User: A proline wedged between an isoleucine and a histidine marks a loop on my target, a cupredoxin domain-containing protein from Halobacteria.

Target: MYRREILQDICVGGGVAIGLSSAGCLGIGSSGAAFPDVDGTLIEMTDDNRFEPDRATIPAGETVVWRTVGYAPHTVTAYGEELPREAEYFASGNFMTEAAARRGASEGAGVLYQGEEYSHTFEVPGEYDYFCIPHEQAEMTGAIIIEPSAESGQGAHRANDR

Starting minibinder: QNLKNFKFIWFIDVYKKENGETKLIKKKVVDSFDEAEKFLKEVYEEYIKNDKEYQEKLKEKLEEQKELDKPGGFNVGPSKSNIIISFWRFPAPQ

Folding the sequences together gives this model.
């Protein structure tokens, strides 16, 4: 009957979805689950409504994987007006524009729940600013900085950090 | 109606904008629209009781959400007292 208020009163952890876990305050420890390694750069989306890291610099051609690690759901949504010239738009749910992503999210589309992932491979150098639609007002934002491919050895090189 | 409410979790976050920064000042997770409204009544009394324009806008948004049986939500703000409310519902984990 008063399930929701009782759960909030017991666990006042910052933004954790206690009702989702029902295991007390476990939400404050991110997700409590170990997730597999990813092929690429991992950005975690947390119960504190953050991208971790919120800024990443990687070479062109690399893949970024975003994963929701807590109980709070999130989106990955590029700001459409600020993309590098000729860059592909990206958003969880595979929307082709920011306006479409925003409409989709208001109806639950493109939302990533605990353990779910979205990936995008960045080909064009530049800075890609993005945000989480439900948490935009909280400034849940991030940036991917794509640098030109590394020096002359890069093309024939089998670099492990790529 | 119970099936509808049992199906969703509501995330309500309250932020305050100060000195160019936005800080989370209150949050609650509940499993019904009625409980979400109850929490927002506390937010009214504590943070926005003197901002009628914001109150009317928030009430209007809440009415739009009252009968929806799908995921979704809204963000409203900032108020005159720099309050931002994020109100979202999502399917409960199975």
């Amino acid at each position: 009957m008063y399930r929701r208020e009782i759960l909030q009163d017991i666990c006042v952890g910052g933004g954790v979805a206690i009702g989702l876990s029902s295991a007390g305050c476990l939400g404050i420890g991110s997700s409590g689950a170990a997730f597999p390694d990813v092929d690429g750069t991992l950005i975690e989306m947390t119960d504190d409504n953050r991208f971790e890291p919120d800024r990443a610099t990687i070479p062109a051609g690399e893949t970024v994987v975003w994963r929701t690690v807590g109980y709070a759901p999130h989106t990955v949504t590029a700001y459409g007006e600020e993309l590098p010239r000729e860059a592909e738009y990206f958003a969880s749910g595979n929307f082709m524009t920011e306006a479409a992503a925003r409409r989709g999210a208001s109806e639950g589309a493109g939302v990533l729940y605990q353990g779910e992932e979205y990936s995008h491979t960045f080909e064009v150098p530049g800075e890609y600013d993005y945000f989480c639609i439900p948490h935009e007002q909280a400034e849940m934002t991030g940036a991917i900085i794509i640098e030109p491919s590394a020096e002359s050895g890069q093309g024939a090189h089998r670099a492990n950090d790529r | 109606q119970n099936l509808k409410n049992f199906k969703f979790i509501w995330f309500i976050d309250v932020y305050k904008k100060e000195n160019g920064e936005t800080k989370l000042i209150k949050k609650k997770v509940v499993d019904s629209f009625d409980e979400a409204e109850k929490f927002l009544k506390e937010v009214y009394e504590e943070y926005i009781k003197n901002d009628k324009e914001y109150q009317e806008k928030l009430k209007e948004k809440l009415e739009e959400q009252k009968e929806l049986d799908k995921p979704g939500g809204f963000n409203v703000g900032p108020s005159k007292s720099n309050i931002i409310i994020s109100f979202w519902r999502f399917p409960a984990p199975q």

Advisor: Every structure and binding outcome here is predicted from modeled complexes, not measured. That proline is the target's Pro134, and your starting minibinder is the first working design.

User: I only have budget for mutants that improve binding. Does Y15H/D31S qualify?

Advisor: It doesn't; predicted binding is about flat, so the working design stays. The binder's His15 still rests against target Ala138 but loses the tyrosine's hydrogen bond to target Asn49. Loop position 31 makes no lasting contact either way. The pose shifts, and gains elsewhere may offset the losses.

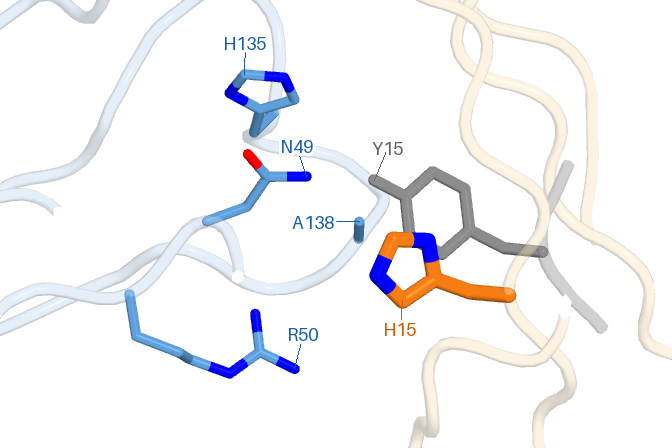
Y15H near target Asn49 and Ala138, with the old side chain gray, the new one orange and target residues blue. Only one of the repeated predictions is pictured each time, with dashes for its possible hydrogen bonds; a bond that most other predictions lack is treated as absent in the text.

User: Suppose someone swapped in K27R/P71K/A92P. Would that be an upgrade?

Advisor: Yes, a large predicted upgrade, and it becomes the working design. On binder strand 2, Lys27 met target Gly15; in the shifted pose, Arg27 forms a salt bridge with target Asp47 and hydrogen-bonds to its backbone and to Asn49. Arginine's broad, charged tip plausibly suits this polar patch. The binder's Lys71 and Pro92 only graze the target, but no mutation can be credited alone.

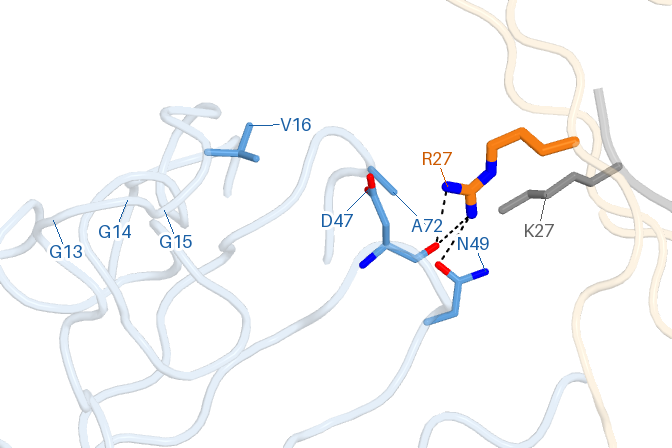
K27R with target Gly15, Asp47 and Asn49.

User: Does V76L compromise binding relative to the working design?

Advisor: Yes, severely in the prediction, so it is dropped. Either side chain on strand 3 just brushes target Gln137, which explains little. The pose moves, however, and the binder's Asn75 and Gly77 lose hydrogen bonds to target Pro134 and Gln137.

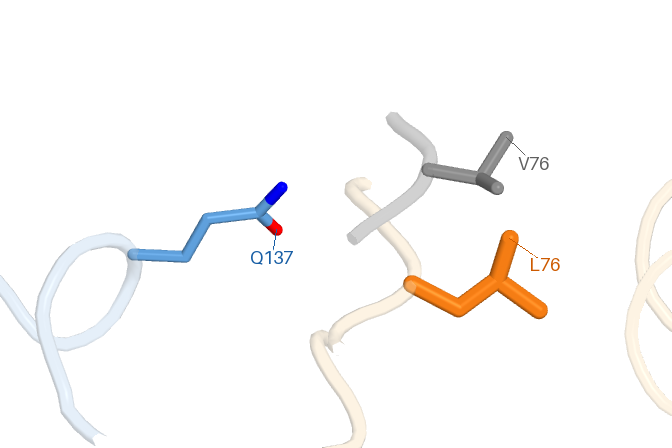
V76L beside target Gln137.

User: Would the N75Q/S86T mutant bind more weakly or more strongly?

Advisor: More strongly, by prediction, and both mutations are kept. The binder's Asn75 hydrogen-bonded to the target backbone at Pro134; Gln75 also reaches it at Ile133, Glu136 and Gln137, probably through its extra length. The binder's Thr86 makes only glancing contact, while its Lys71 gains a salt bridge to target Glu107. Either mutation could contribute.

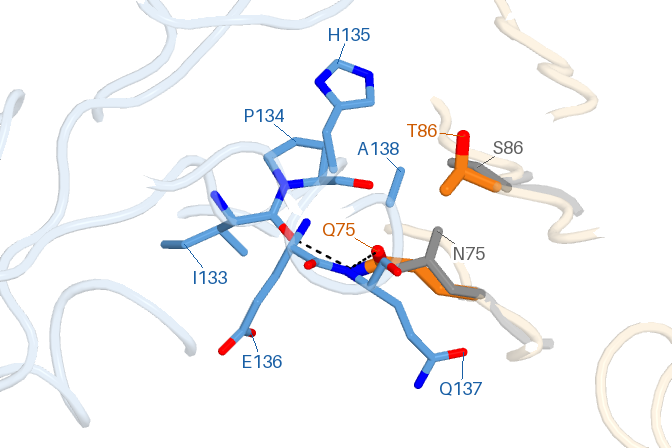
N75Q/S86T along the target loop from Ile133 to Ala138.

User: Does K17E/L24N/W88E earn a place in my budget?

Advisor: It doesn't; predicted binding falls sharply, and no reliable pose emerges. The binder's Lys17 paired with target Glu139, its Leu24 skimmed target Asp47 and Asp48, and its Trp88 covered target Ala105, Ile133 and Pro134. Charge repulsion and lost hydrophobic packing are both plausible causes.

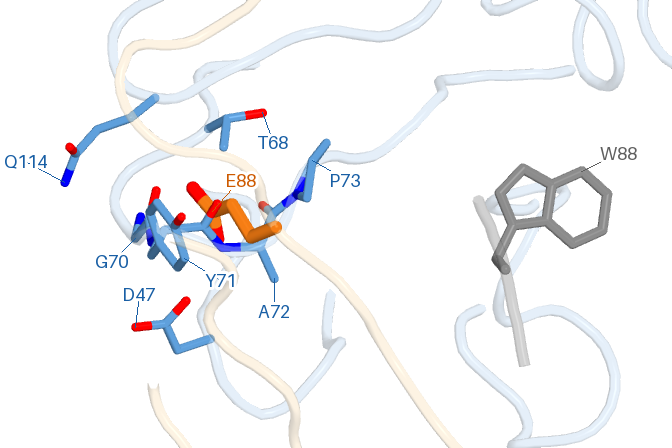
W88E laid onto the earlier pose, with target Tyr71, Ala72 and Pro73.

User: Would swapping in F11V/R27S be an upgrade?

Advisor: No, a steep predicted downgrade, with the binder's placement uncertain. On strand 1, its Phe11 lay against target Tyr71, Ala72 and Pro73. Valine probably cannot fill that space, and serine cannot replace arginine's salt bridge to target Asp47.

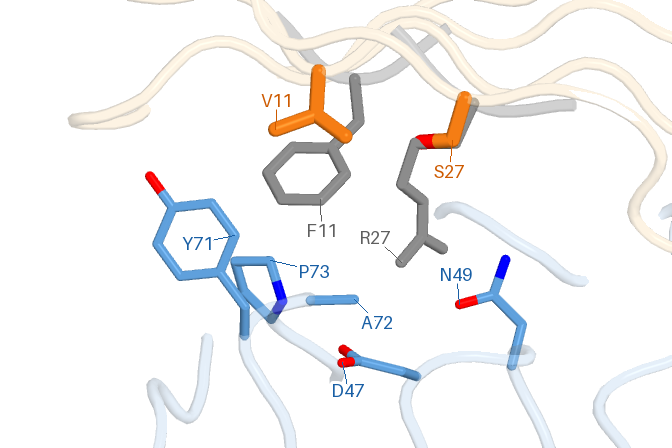
F11V/R27S laid onto the earlier pose, near target Asp47, Asn49, Tyr71 and Pro73.

User: Does K71E/F90M compromise binding?

Advisor: Yes, modeled binding is far worse, with no dependable pose. Glutamate replaces the lysine paired with target Glu107, inviting repulsion. Methionine removes the strand 4 ring that nestled against target Pro73, Val111 and Pro134. Either could be responsible.

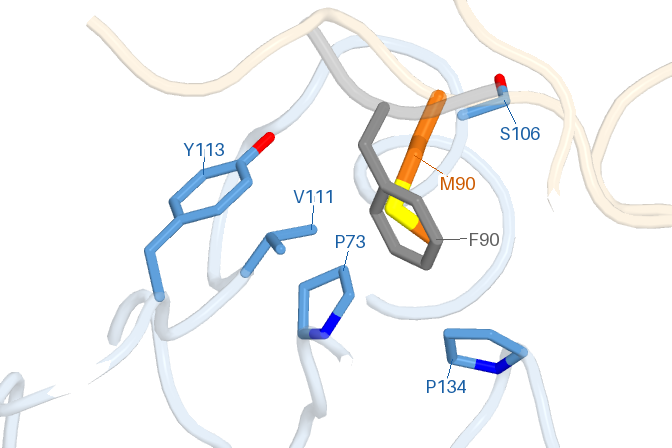
F90M among target Pro73, Val111 and Pro134.

User: On the present working design, would V76L bind more weakly or more strongly?

Advisor: More strongly, the prediction says, so it is carried forward. The binder's Leu76 still only brushes target Gln137, but its neighbor Gln75 gains packing against target Pro134. The same mutation hurt before N75Q/S86T, so perhaps that pair steadies the strand enough to accommodate leucine.

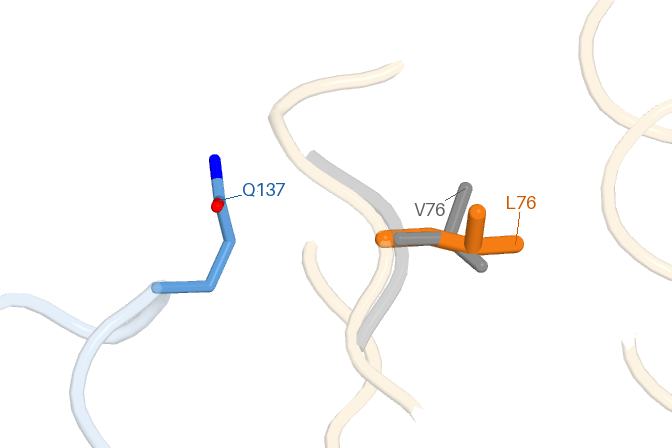
V76L beside target Gln137, with the old binder laid onto the new pose.

User: Does T86A/F90L/P93A qualify for my budget?

Advisor: It doesn't; expected binding drops steeply, and the pose is unresolved. The binder's Thr86 leaned on target His135, its Phe90 on the patch around target Val111, and its Pro93 on target Tyr113. Shrinking them together probably removes too much packing.

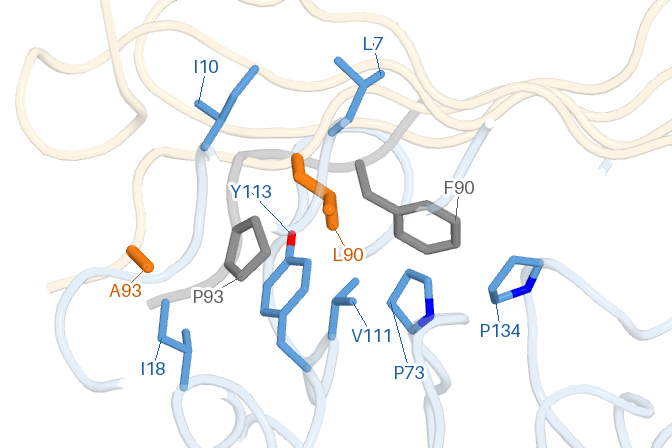
F90L/P93A near target Pro73, Val111, Tyr113 and Pro134.

User: Suppose G20K/F90T went in. Is that an upgrade?

Advisor: No, a major computed downgrade, without a trustworthy pose. The binder's Gly20 had no stable contact, so suspicion falls on small, polar threonine replacing its Phe90. Still, losing a loop glycine could also disturb the fold.

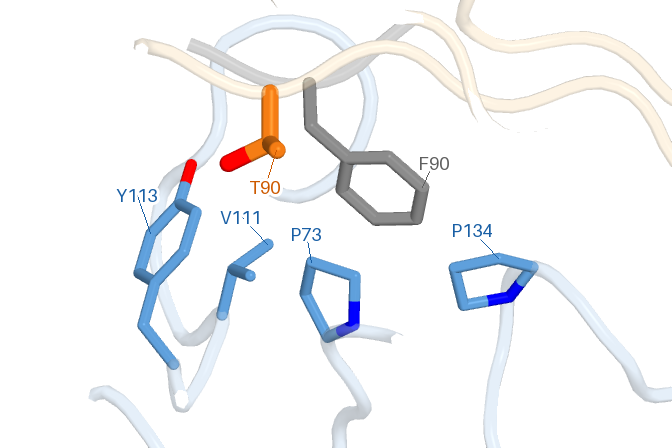
F90T laid onto the earlier pose, facing target Pro73, Val111 and Pro134.

User: Does L3M/K17R compromise the working design's binding?

Advisor: Yes, heavily, as modeled. Binder position 3 has no lasting contact either way. On strand 1, Lys17's salt bridge to target Glu139 dwindles to a faint touch with arginine. The pose shifts, and the binder's Thr22 lets go of target Ala138 and Glu139. Keeping the charge may not be enough here.

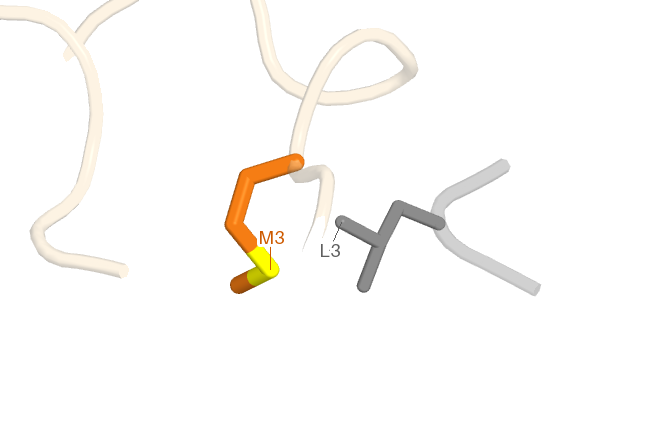
L3M, with the old binder laid onto the new pose and no target residue close enough to draw.

User: Would D13S make binding weaker or stronger?

Advisor: Much weaker, by prediction, with no convincing pose. The binder's Asp13, on strand 1, hydrogen-bonded to target Asn49. This lone mutation suggests that aspartate's reach or charge matters, since serine can also form hydrogen bonds.

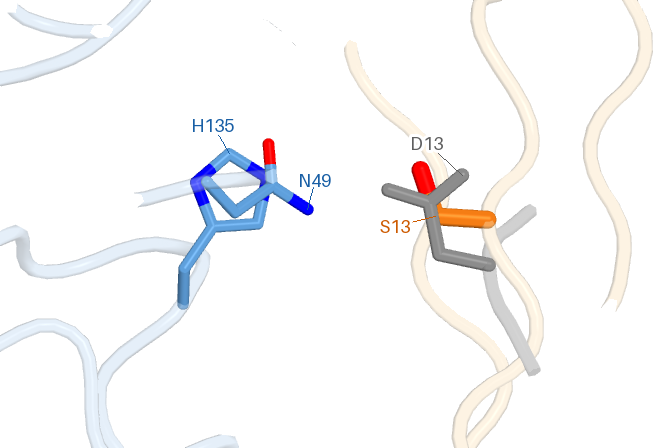
D13S laid onto the earlier pose, near target Asn49 and His135.

User: Is N5E/F6E worth my budget?

Advisor: No; predicted binding is roughly level, so it isn't adopted. Binder position 5 holds no steady contact, and Glu6 gives up Phe6's packing against target Arg3. That loop contact appears dispensable.

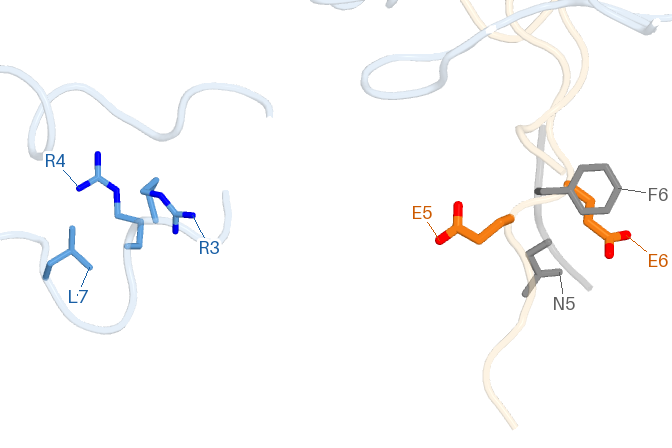
N5E/F6E near target Arg3, Arg4 and Leu7.

User: Would substituting Q75E be an upgrade?

Advisor: No, a large predicted downgrade. The binder's Glu75 hydrogen-bonds to the target backbone at His135, Glu136 and Gln137, but no longer at Ile133 or Pro134. The pose shifts, and the salt bridge to target Glu107 breaks. Glutamate matches glutamine's length but cannot donate hydrogen bonds to backbone carbonyls, a likely reason.

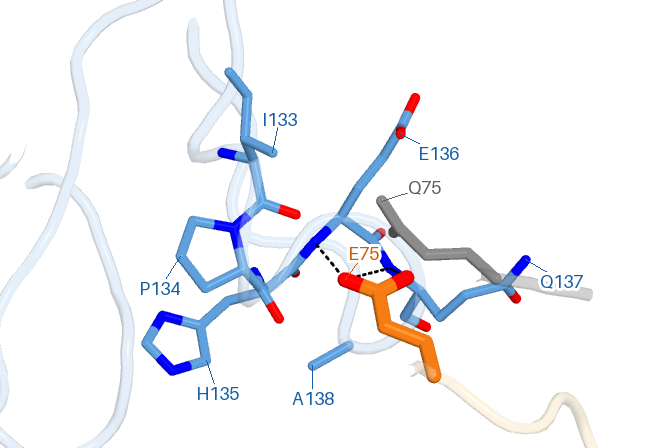
Q75E beside the target loop from Ile133 to Ala138.

User: Does R27S/Q75D compromise binding?

Advisor: Yes, greatly in the prediction, leaving no credible pose. Serine removes the arginine that held target Asp47 and Asn49, while aspartate lacks glutamine's reach and donor group for the backbone around target Pro134. Both losses may count.

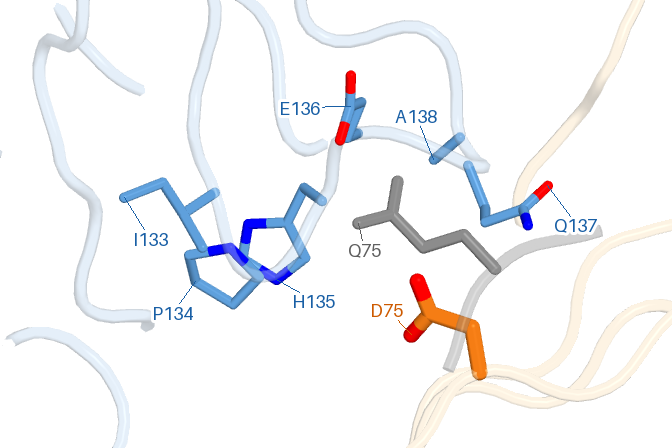
Q75D with target Ile133, Pro134 and Gln137.

User: Which design comes out best overall?

Advisor: The one carrying K27R/P71K/N75Q/V76L/S86T/A92P, predicted to bind far better than the start, with a confidently modeled interface.

Its sequence: QNLKNFKFIWFIDVYKKENGETKLIKRKVVDSFDEAEKFLKEVYEEYIKNDKEYQEKLKEKLEEQKELDKKGGFQLGPSKSNIIITFWRFPPPQ

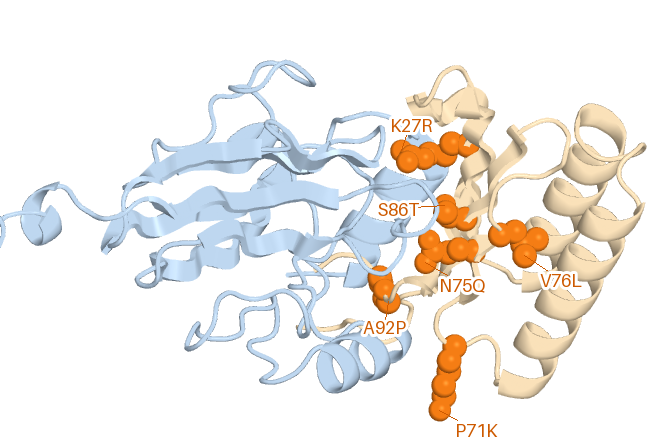
The final complex, target pale blue and binder pale orange, with side chains that differ from the start as orange spheres.

User: What does this target want from a binder?

Advisor: The predictions favor a long, neutral amide at binder position 75 to engage the backbone around target Pro134, with leucine at 76 once N75Q/S86T is present. They also favor the binder's Asp13 facing target Asn49.

Evidence from combined mutations is less direct. It supports the binder's aromatic Phe11, Trp88 and Phe90 over the surface around target Pro73 and Pro134, and its positive Arg27, Lys17 and Lys71 opposite target Asp47, Glu139 and Glu107, respectively.

The predictions argue against shrinking those aromatics, shortening Asp13 or Arg27, and placing acids at binder positions 17, 71, 75 or 88. Even arginine for Lys17 deserves caution.